Designing a minibinder against bacterial 3-dehydroquinate dehydratase

This site on bacterial 3-dehydroquinate dehydratase poses a mixed chemical problem. A binder must satisfy the backbone hydrogen-bonding groups of an exposed strand, cover the hydrophobic side chains beside it, and accommodate the charges around the rim.

Target sequence: MFIENREVDLAKILVVNGPNLNLLGKREPEIYGYDSLDELNSRLVEAGQEMGLTLEFFQSNSEGAIIDFIHVNATDANGMIINPGAYTHYSYAIRDAISSVDIKTVEVHLSNIYNREEFRKKSVIAPVCFGHIVGFGYYGYAMALSYFAEKS

Starting 69-residue minibinder: MVKSLISFKLDDDEEYVEKLAKKRKKKLQRVGGKPIKIDEYREGDYLSLEVKYDSEEDKEKFIKALEKQ

Co-folded model of the target and the binder:
């Protein structure tokens, strides 16, 4: 058995979270427990391992940092999951970054605060995304991962 | 109306996206709690699953059940 073969060919999925998502788990902890972003990411790592996916996580409140992360890491990635936070509504710069690197992207939102007919009109990120998952909490990220796993 | 949404773009692999949607729909229908309605439909280049709940409380219970899997 050639056990020295590296996992360089495994699908790598970027998981990008925008502004204020570093505070995940501080709102309504009595209802949903104390799941932080770190806990969410840890659950996603476990799901990814079961699916044969390698994950790389990034969170920033800075538009430029998110753009730079996408530019640096997209070449070696097979897909991206992004929750743009408030940048959903006005960051054409993130939109252009995604379009420029031609990475398959699934947009995720933890809660659904939009009417379905209006979602694509209210998200400037949506036009460059392959998929959108809204209002499933953590499970929305897991479903996005399984899409990439089953597509491969 | 309280809703959750999954949408994926149909591309040159429409059978894959349709198979995925059916698989996801079945999994969502098997989750415990109150019965829910799941609509599957096409809109432009997208195939969508829309989950409808009677209340925000029912949605929260459903999401908790999903996350326990």
């Amino acid at each position: 058995m050639f056990i020295e073969n590296r996992e360089v060919d495994l699908a790598k999925i970027l998981v990008v979270n925008g502004p204020n998502l570093n505070l995940l788990g501080k709102r309504e902890p009595e209802i949903y427990g104390y799941d932080s972003l770190d806990e969410l990411n840890s659950r996603l790592v476990e799901a990814g391992q079961e699916m044969g996916l390698t994950l790389e996580f990034f969170q920033s409140n800075s538009e430029g940092a998110i753009i730079d992360f996408i530019h640096v890491n997209a070449t070696d990635a097979n897909g991206m999951i992004i929750n743009p936070g408030a940048y959903t509504h006005y960051s054409y710069a993130i939109r252009d970054a995604i379009s420029s690197v031609d990475i398959k992207t699934v947009e995720v939102h933890l809660s659904n605060i939009y009417n379905r007919e209006e979602f694509r009109k209210k998200s400037v990120i949506a036009p460059v995304c392959f998929g959108h998952i809204v209002g499933f909490g953590y499970y929305g990220y897991a479903m996005a991962l399984s899409y990439f796993a089953e597509k491969s | 109306m309280v809703k959750s949404l999954i949408s994926f773009k149909l591309d040159d692999d429409e059978e894959y996206v349709e198979k995925l949607a059916k698989k996801r729909k079945k999994k969502l229908q098997r989750v415990g709690g109150k019965p829910i309605k799941i609509d599957e439909y096409r809109e432009g280049d997208y195939l969508s699953l829309e989950v409808k709940y009677d209340s925000e409380e029912d949605k929260e219970k459903f999401i908790k059940a999903l996350e326990k899997q």

All structures and binding changes described here are computational predictions, not experimental observations. Each step mutates the working design, meaning the best so far, and is compared with it. Mutated residues belong to the binder and their contact partners to the target.

1. K9M/V51Y alters two strand residues: Lys9 packs against Phe130 and pairs with its backbone, and Val51 touches Phe136. The design ranks about the same and is not kept. Met9 and Tyr51 preserve those contacts, while binder Ser4, Leu28 and Lys59 lose contacts around target Gly135 and Phe136.

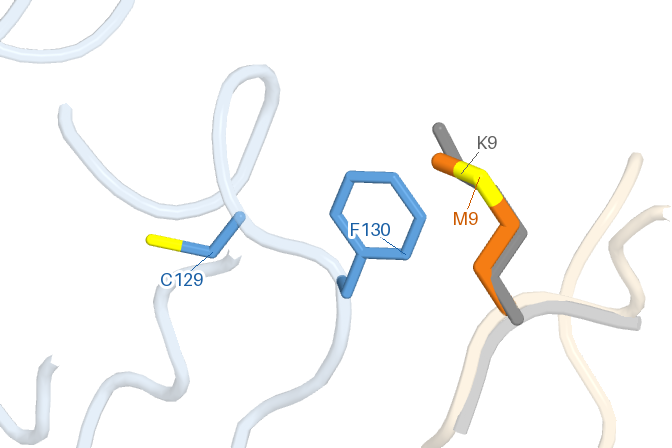
K9M near target Cys129 and Phe130, with the old side chain gray, the new one orange and target residues blue. Only one of the repeated predictions is pictured each time, with dashes for its possible hydrogen bonds; the text goes by what most predictions agree on, which may be fewer bonds.

2. S4N/L20S replaces strand residue Ser4, which hydrogen-bonds to the Gly135 backbone and packs on Gly135 and Phe136, and Leu20, which rests on Tyr147 from the first helix. The modelled interaction gets weaker. Asn4 retains serine's contacts, but Ser20 only grazes Tyr147 and Glu150, so lost hydrophobic cover may contribute.

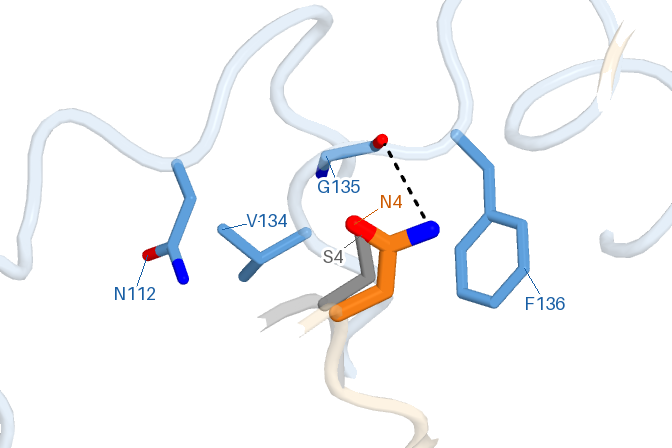
S4N beside target Val134, Gly135 and Phe136.

3. D11S/L20I changes Asp11, a loop residue without a steady partner, and Leu20, against Tyr147. Predicted affinity is essentially unchanged, and neither mutation is kept. Ser11 also lacks a partner, and Ile20 merely brushes Glu150. The Tyr147 contact therefore seems dispensable in this pairing.

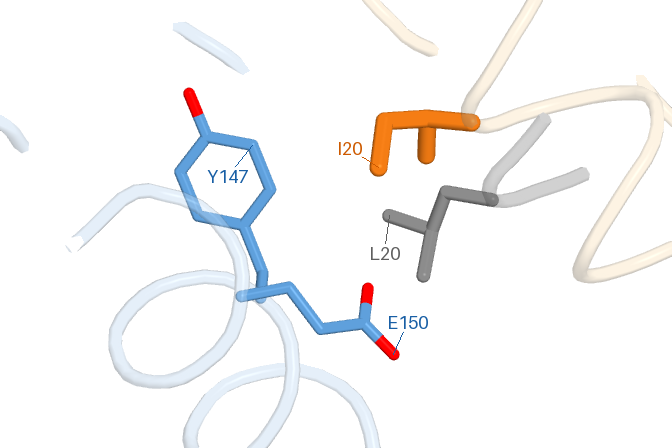
L20I with target Tyr147 and Glu150.

4. D13T/E67Y replaces loop residue Asp13, salt-bridged to Lys151, and Glu67 in the second helix, which hydrogen-bonds to Arg43 and the Tyr138 backbone and packs on Tyr138. The design ranks worse. Thr13 loses its partner, while Tyr67 hydrogen-bonds to Arg43 and packs against Arg43, Tyr138 and Tyr139. That packing may not repay the removal of acids near basic target residues.

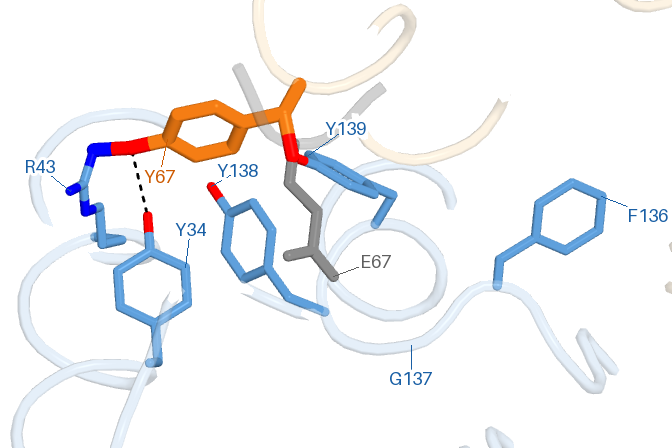
E67Y among target Arg43, Tyr138 and Tyr139.

5. L20I/I63L swaps isomers at Leu20, against Tyr147, and Ile63, which meets Phe136 from the second helix. The predicted effect is negative. Ile20 packs on Glu150, Leu63 still reaches Phe136, and binder Glu67 loses its hydrogen bond to target Tyr138. Since step 3 tolerates L20I, suspicion falls on the shape of Leu63, although neither mutation is tested alone.

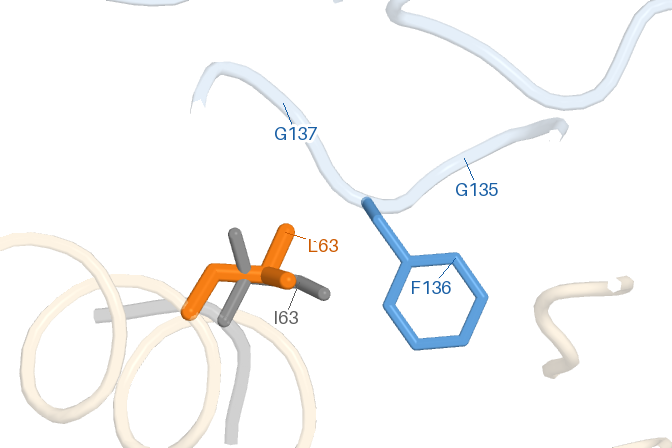
I63L beside target Gly135, Phe136 and Gly137.

6. Y16W/K64F mutates both helices. Tyr16 packs on Tyr147, Glu150 and Lys151 and hydrogen-bonds to the Tyr147 and Lys151 backbones; Lys64 has no steady partner. The ranking holds level, and the working design stands. Trp16 keeps only the packing on Glu150 and Lys151, and Phe64 stays unengaged, suggesting that tyrosine's hydrogen bonds are not essential.

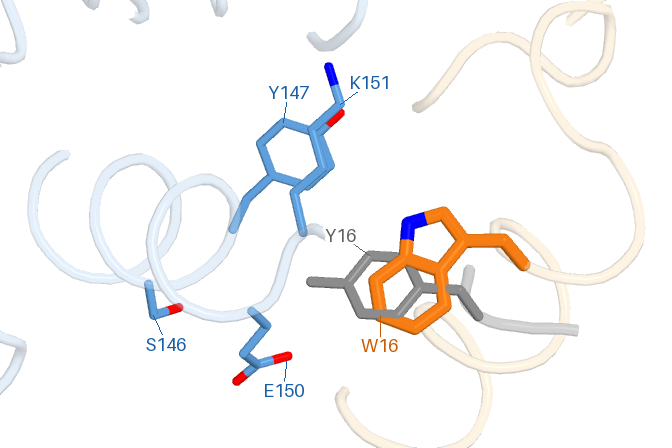
Y16W near target Tyr147, Glu150 and Lys151.

7. S7G/L66I changes Ser7, backbone-paired with His132, and Leu66, which lies on Phe136 and Tyr139 from the second helix. The predicted effect is neutral, so the pair is dropped. Gly7 maintains the pairing, which needs no side chain, while Ile66 touches only Tyr139. New contacts from binder Tyr46 may offset this loss and others at binder Phe8.

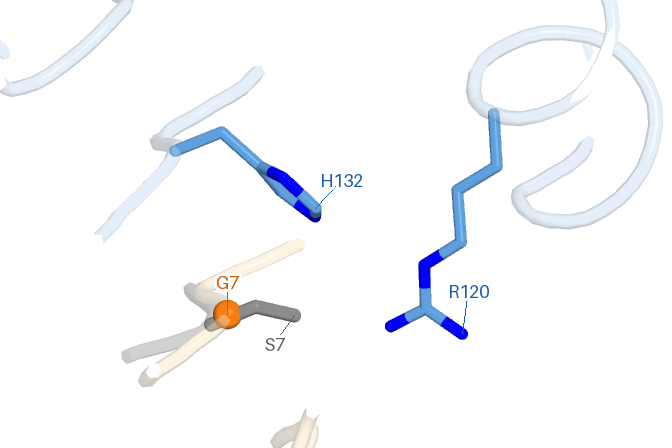
S7G with target Arg120 and His132.

8. L20N/I63K puts polar side chains in place of Leu20, on Tyr147, and Ile63, on Phe136. Predicted affinity falls. Asn20 hydrogen-bonds to Glu150 and Lys63 still packs on Phe136, but both probably cover aromatic surface less well than the residues they replace.

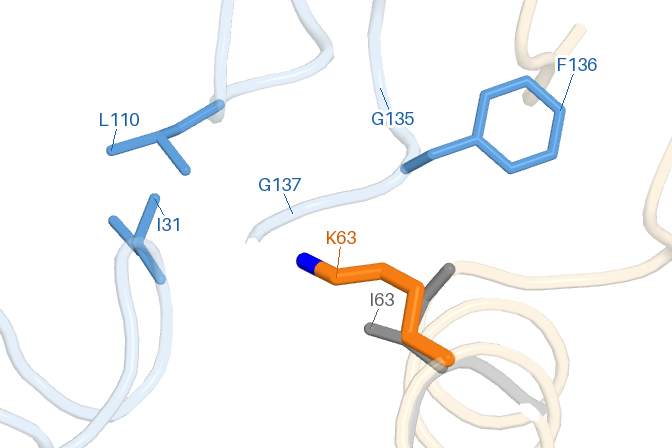
I63K near target Gly135, Phe136 and Gly137.

9. E50R/I63A reverses the charge of strand residue Glu50, salt-bridged to Arg116, and shortens Ile63, against Phe136. The design ranks far worse. Neither new residue holds a target contact. Arginine would be repelled by Arg116, and alanine seems too short to reach Phe136; either could be responsible.

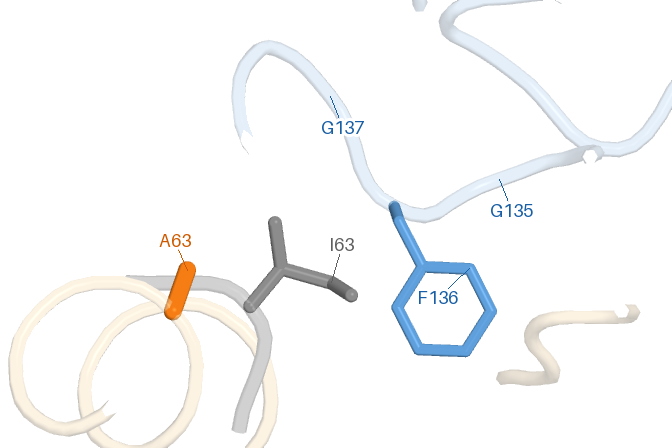
I63A beside target Gly135, Phe136 and Gly137.

10. K9Y/K64F places aromatic rings at Lys9, which pairs and packs with Phe130, and at the unengaged Lys64. This variant is expected to be a weaker binder. Tyr9 keeps lysine's contacts and Phe64 makes none. Binder Tyr16 and Glu67 lose hydrogen bonds, but the local contacts offer no clear explanation.

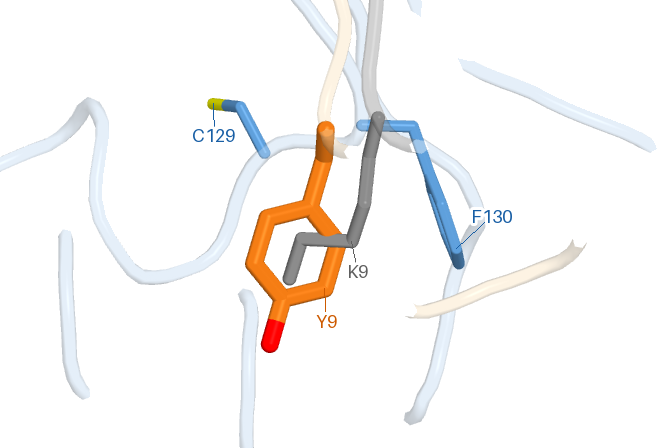
K9Y next to target Cys129 and Phe130.

11. S4M/L66V replaces Ser4, hydrogen-bonded to Gly135, and Leu66, on Phe136 and Tyr139. The modelled interaction gets much weaker. Met4 packs on Gly135 and Phe136 without the hydrogen bond, and Val66 retains only Tyr139. Step 7 tolerates a similar loss at position 66, which tentatively implicates Met4.

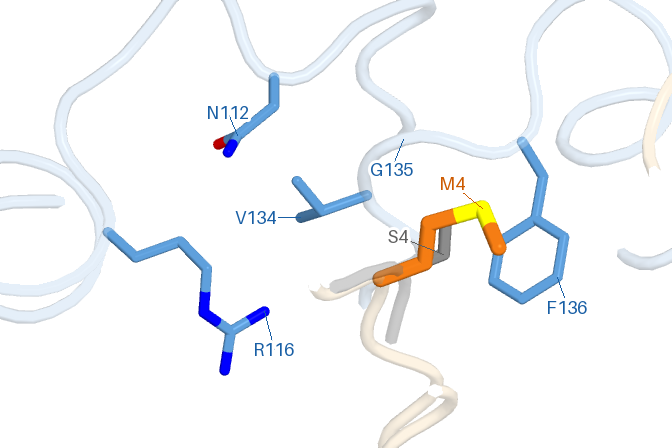
S4M near target Asn112, Gly135 and Phe136.

12. S4P/L5V changes Ser4, at Gly135 and Phe136, and its neighbour Leu5, backbone-paired with Val134. The design ranks worse. Val5 preserves the pairing, and Pro4 keeps the packing but loses the Gly135 hydrogen bond. Proline cannot donate one, and its ring may also strain the strand.

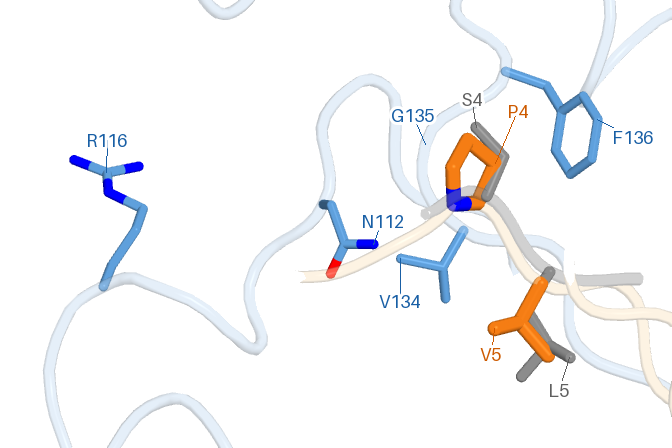
S4P/L5V alongside target Val134, Gly135 and Phe136.

13. S4W/R24Y mutates Ser4, bonded to Gly135, and Arg24 in the first helix, which packs on Met143, hydrogen-bonds to Ser146 and forms a salt bridge with Glu150. Predicted affinity falls sharply. Trp4 keeps its packing but lacks the hydrogen bond. Tyr24 retains Met143 and Ser146, bonds to the Met143 backbone and loses the salt bridge. The bulky rings may crowd the interface.

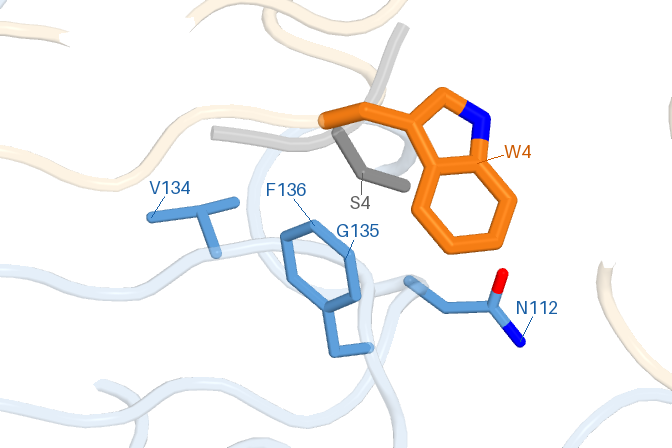
S4W beside target Val134, Gly135 and Phe136.

14. Y16K/R24L replaces Tyr16, against Tyr147, Glu150 and Lys151, and Arg24, against Met143, Ser146 and Glu150. The predicted effect is positive, and this becomes the working design. Lys16 keeps the Tyr147 hydrogen bond and packs on Tyr147 and Glu150. Leu24 touches only Met143, while binder Leu20 gains target Ser146. Leucine plausibly suits the nonpolar methionine, with lysine supplying positive charge near Glu150, but their contributions cannot be separated.

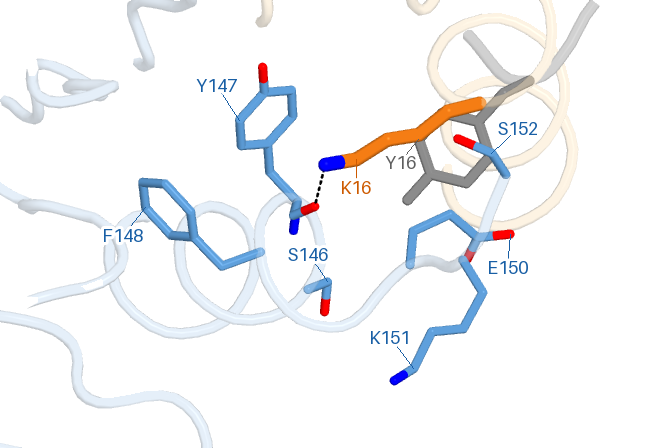
Y16K near target Tyr147, Glu150 and Lys151.

15. I6V/Y46W alters two strands. Ile6 packs on Ile133, Phe136 and Met143, and Tyr46, in the present working design, hydrogen-bonds to the Cys129 backbone. The design ranks better, and both mutations are carried forward. Val6 keeps isoleucine's partners, while Trp46 packs on Arg120, Phe130 and Gly131. Elsewhere, binder Lys3, Ser7 and Leu28 gain contacts with target Glu117, Arg120 and Met143, respectively. The broad indole and the smaller valine may together allow closer seating.

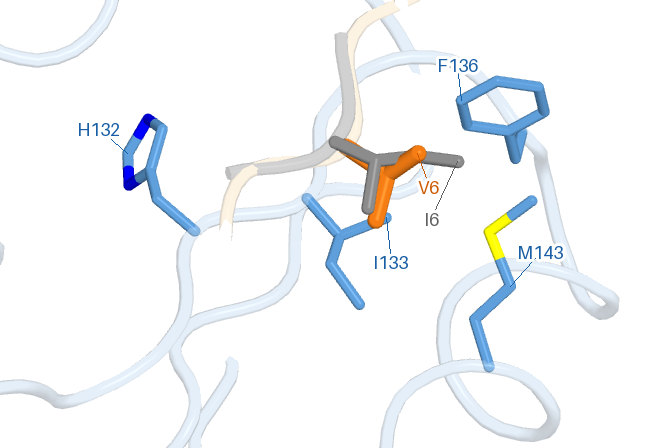
I6V among target Ile133, Phe136 and Met143.

16. K9E/L20H changes Lys9, paired and packed with Phe130, and Leu20, now against Ser146, Tyr147 and Glu150. The modelled interaction gets weaker, and the pair is discarded. Glu9 retains its contacts, and His20 hydrogen-bonds to Glu150 but leaves Ser146. Binder Asp11 gains a salt bridge to target Lys151, perhaps outweighed by the loss of the new Lys3 and Ser7 interactions.

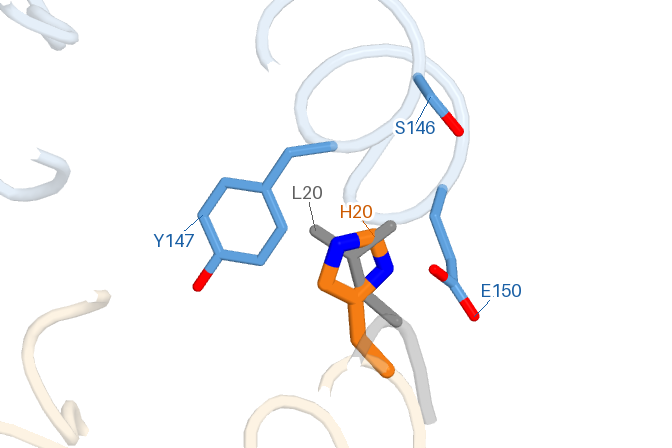
L20H with target Ser146, Tyr147 and Glu150.

The best design overall comes from step 15 and carries I6V/Y16K/R24L/Y46W. It ranks far better than the start, and its interface is predicted with confidence.

Final sequence: MVKSLVSFKLDDDEEKVEKLAKKLKKKLQRVGGKPIKIDEYREGDWLSLEVKYDSEEDKEKFIKALEKQ

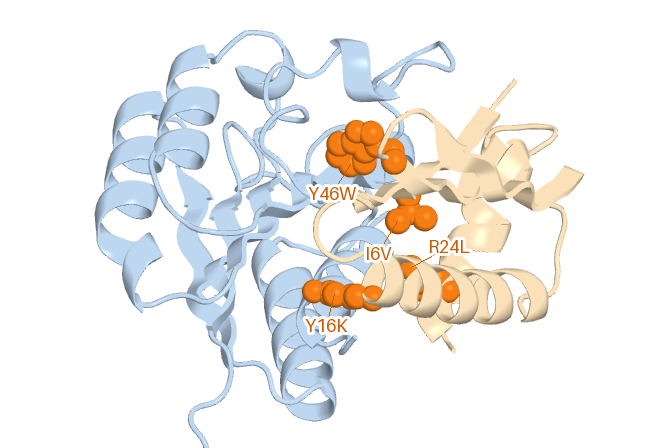
The final complex, with the target pale blue, the binder pale orange and side chains that differ from the start as orange spheres.

The predictions favor a binder strand whose positions 5, 7 and 9 pair with the backbones of target Val134, His132 and Phe130. Along this strand they favor serine at position 4 for target Gly135, and hydrophobic Val6 and Phe8 around target Ile133. Binder Ile63 and Leu66 cover target Phe136, aliphatic Leu20 and Leu24 meet target Tyr147 and Met143, and aromatic Trp46 lies against target Arg120 and Phe130. At the rim, the best design sets lysines, including Lys16, near target Glu150, and Glu67 against target Arg43.

Because the mutations come in pairs, the cautions are inferences. The predictions argue against bulky residues or proline at binder position 4, polar residues at 20, replacing Ile63, and removing acids that face the target's basic side chains.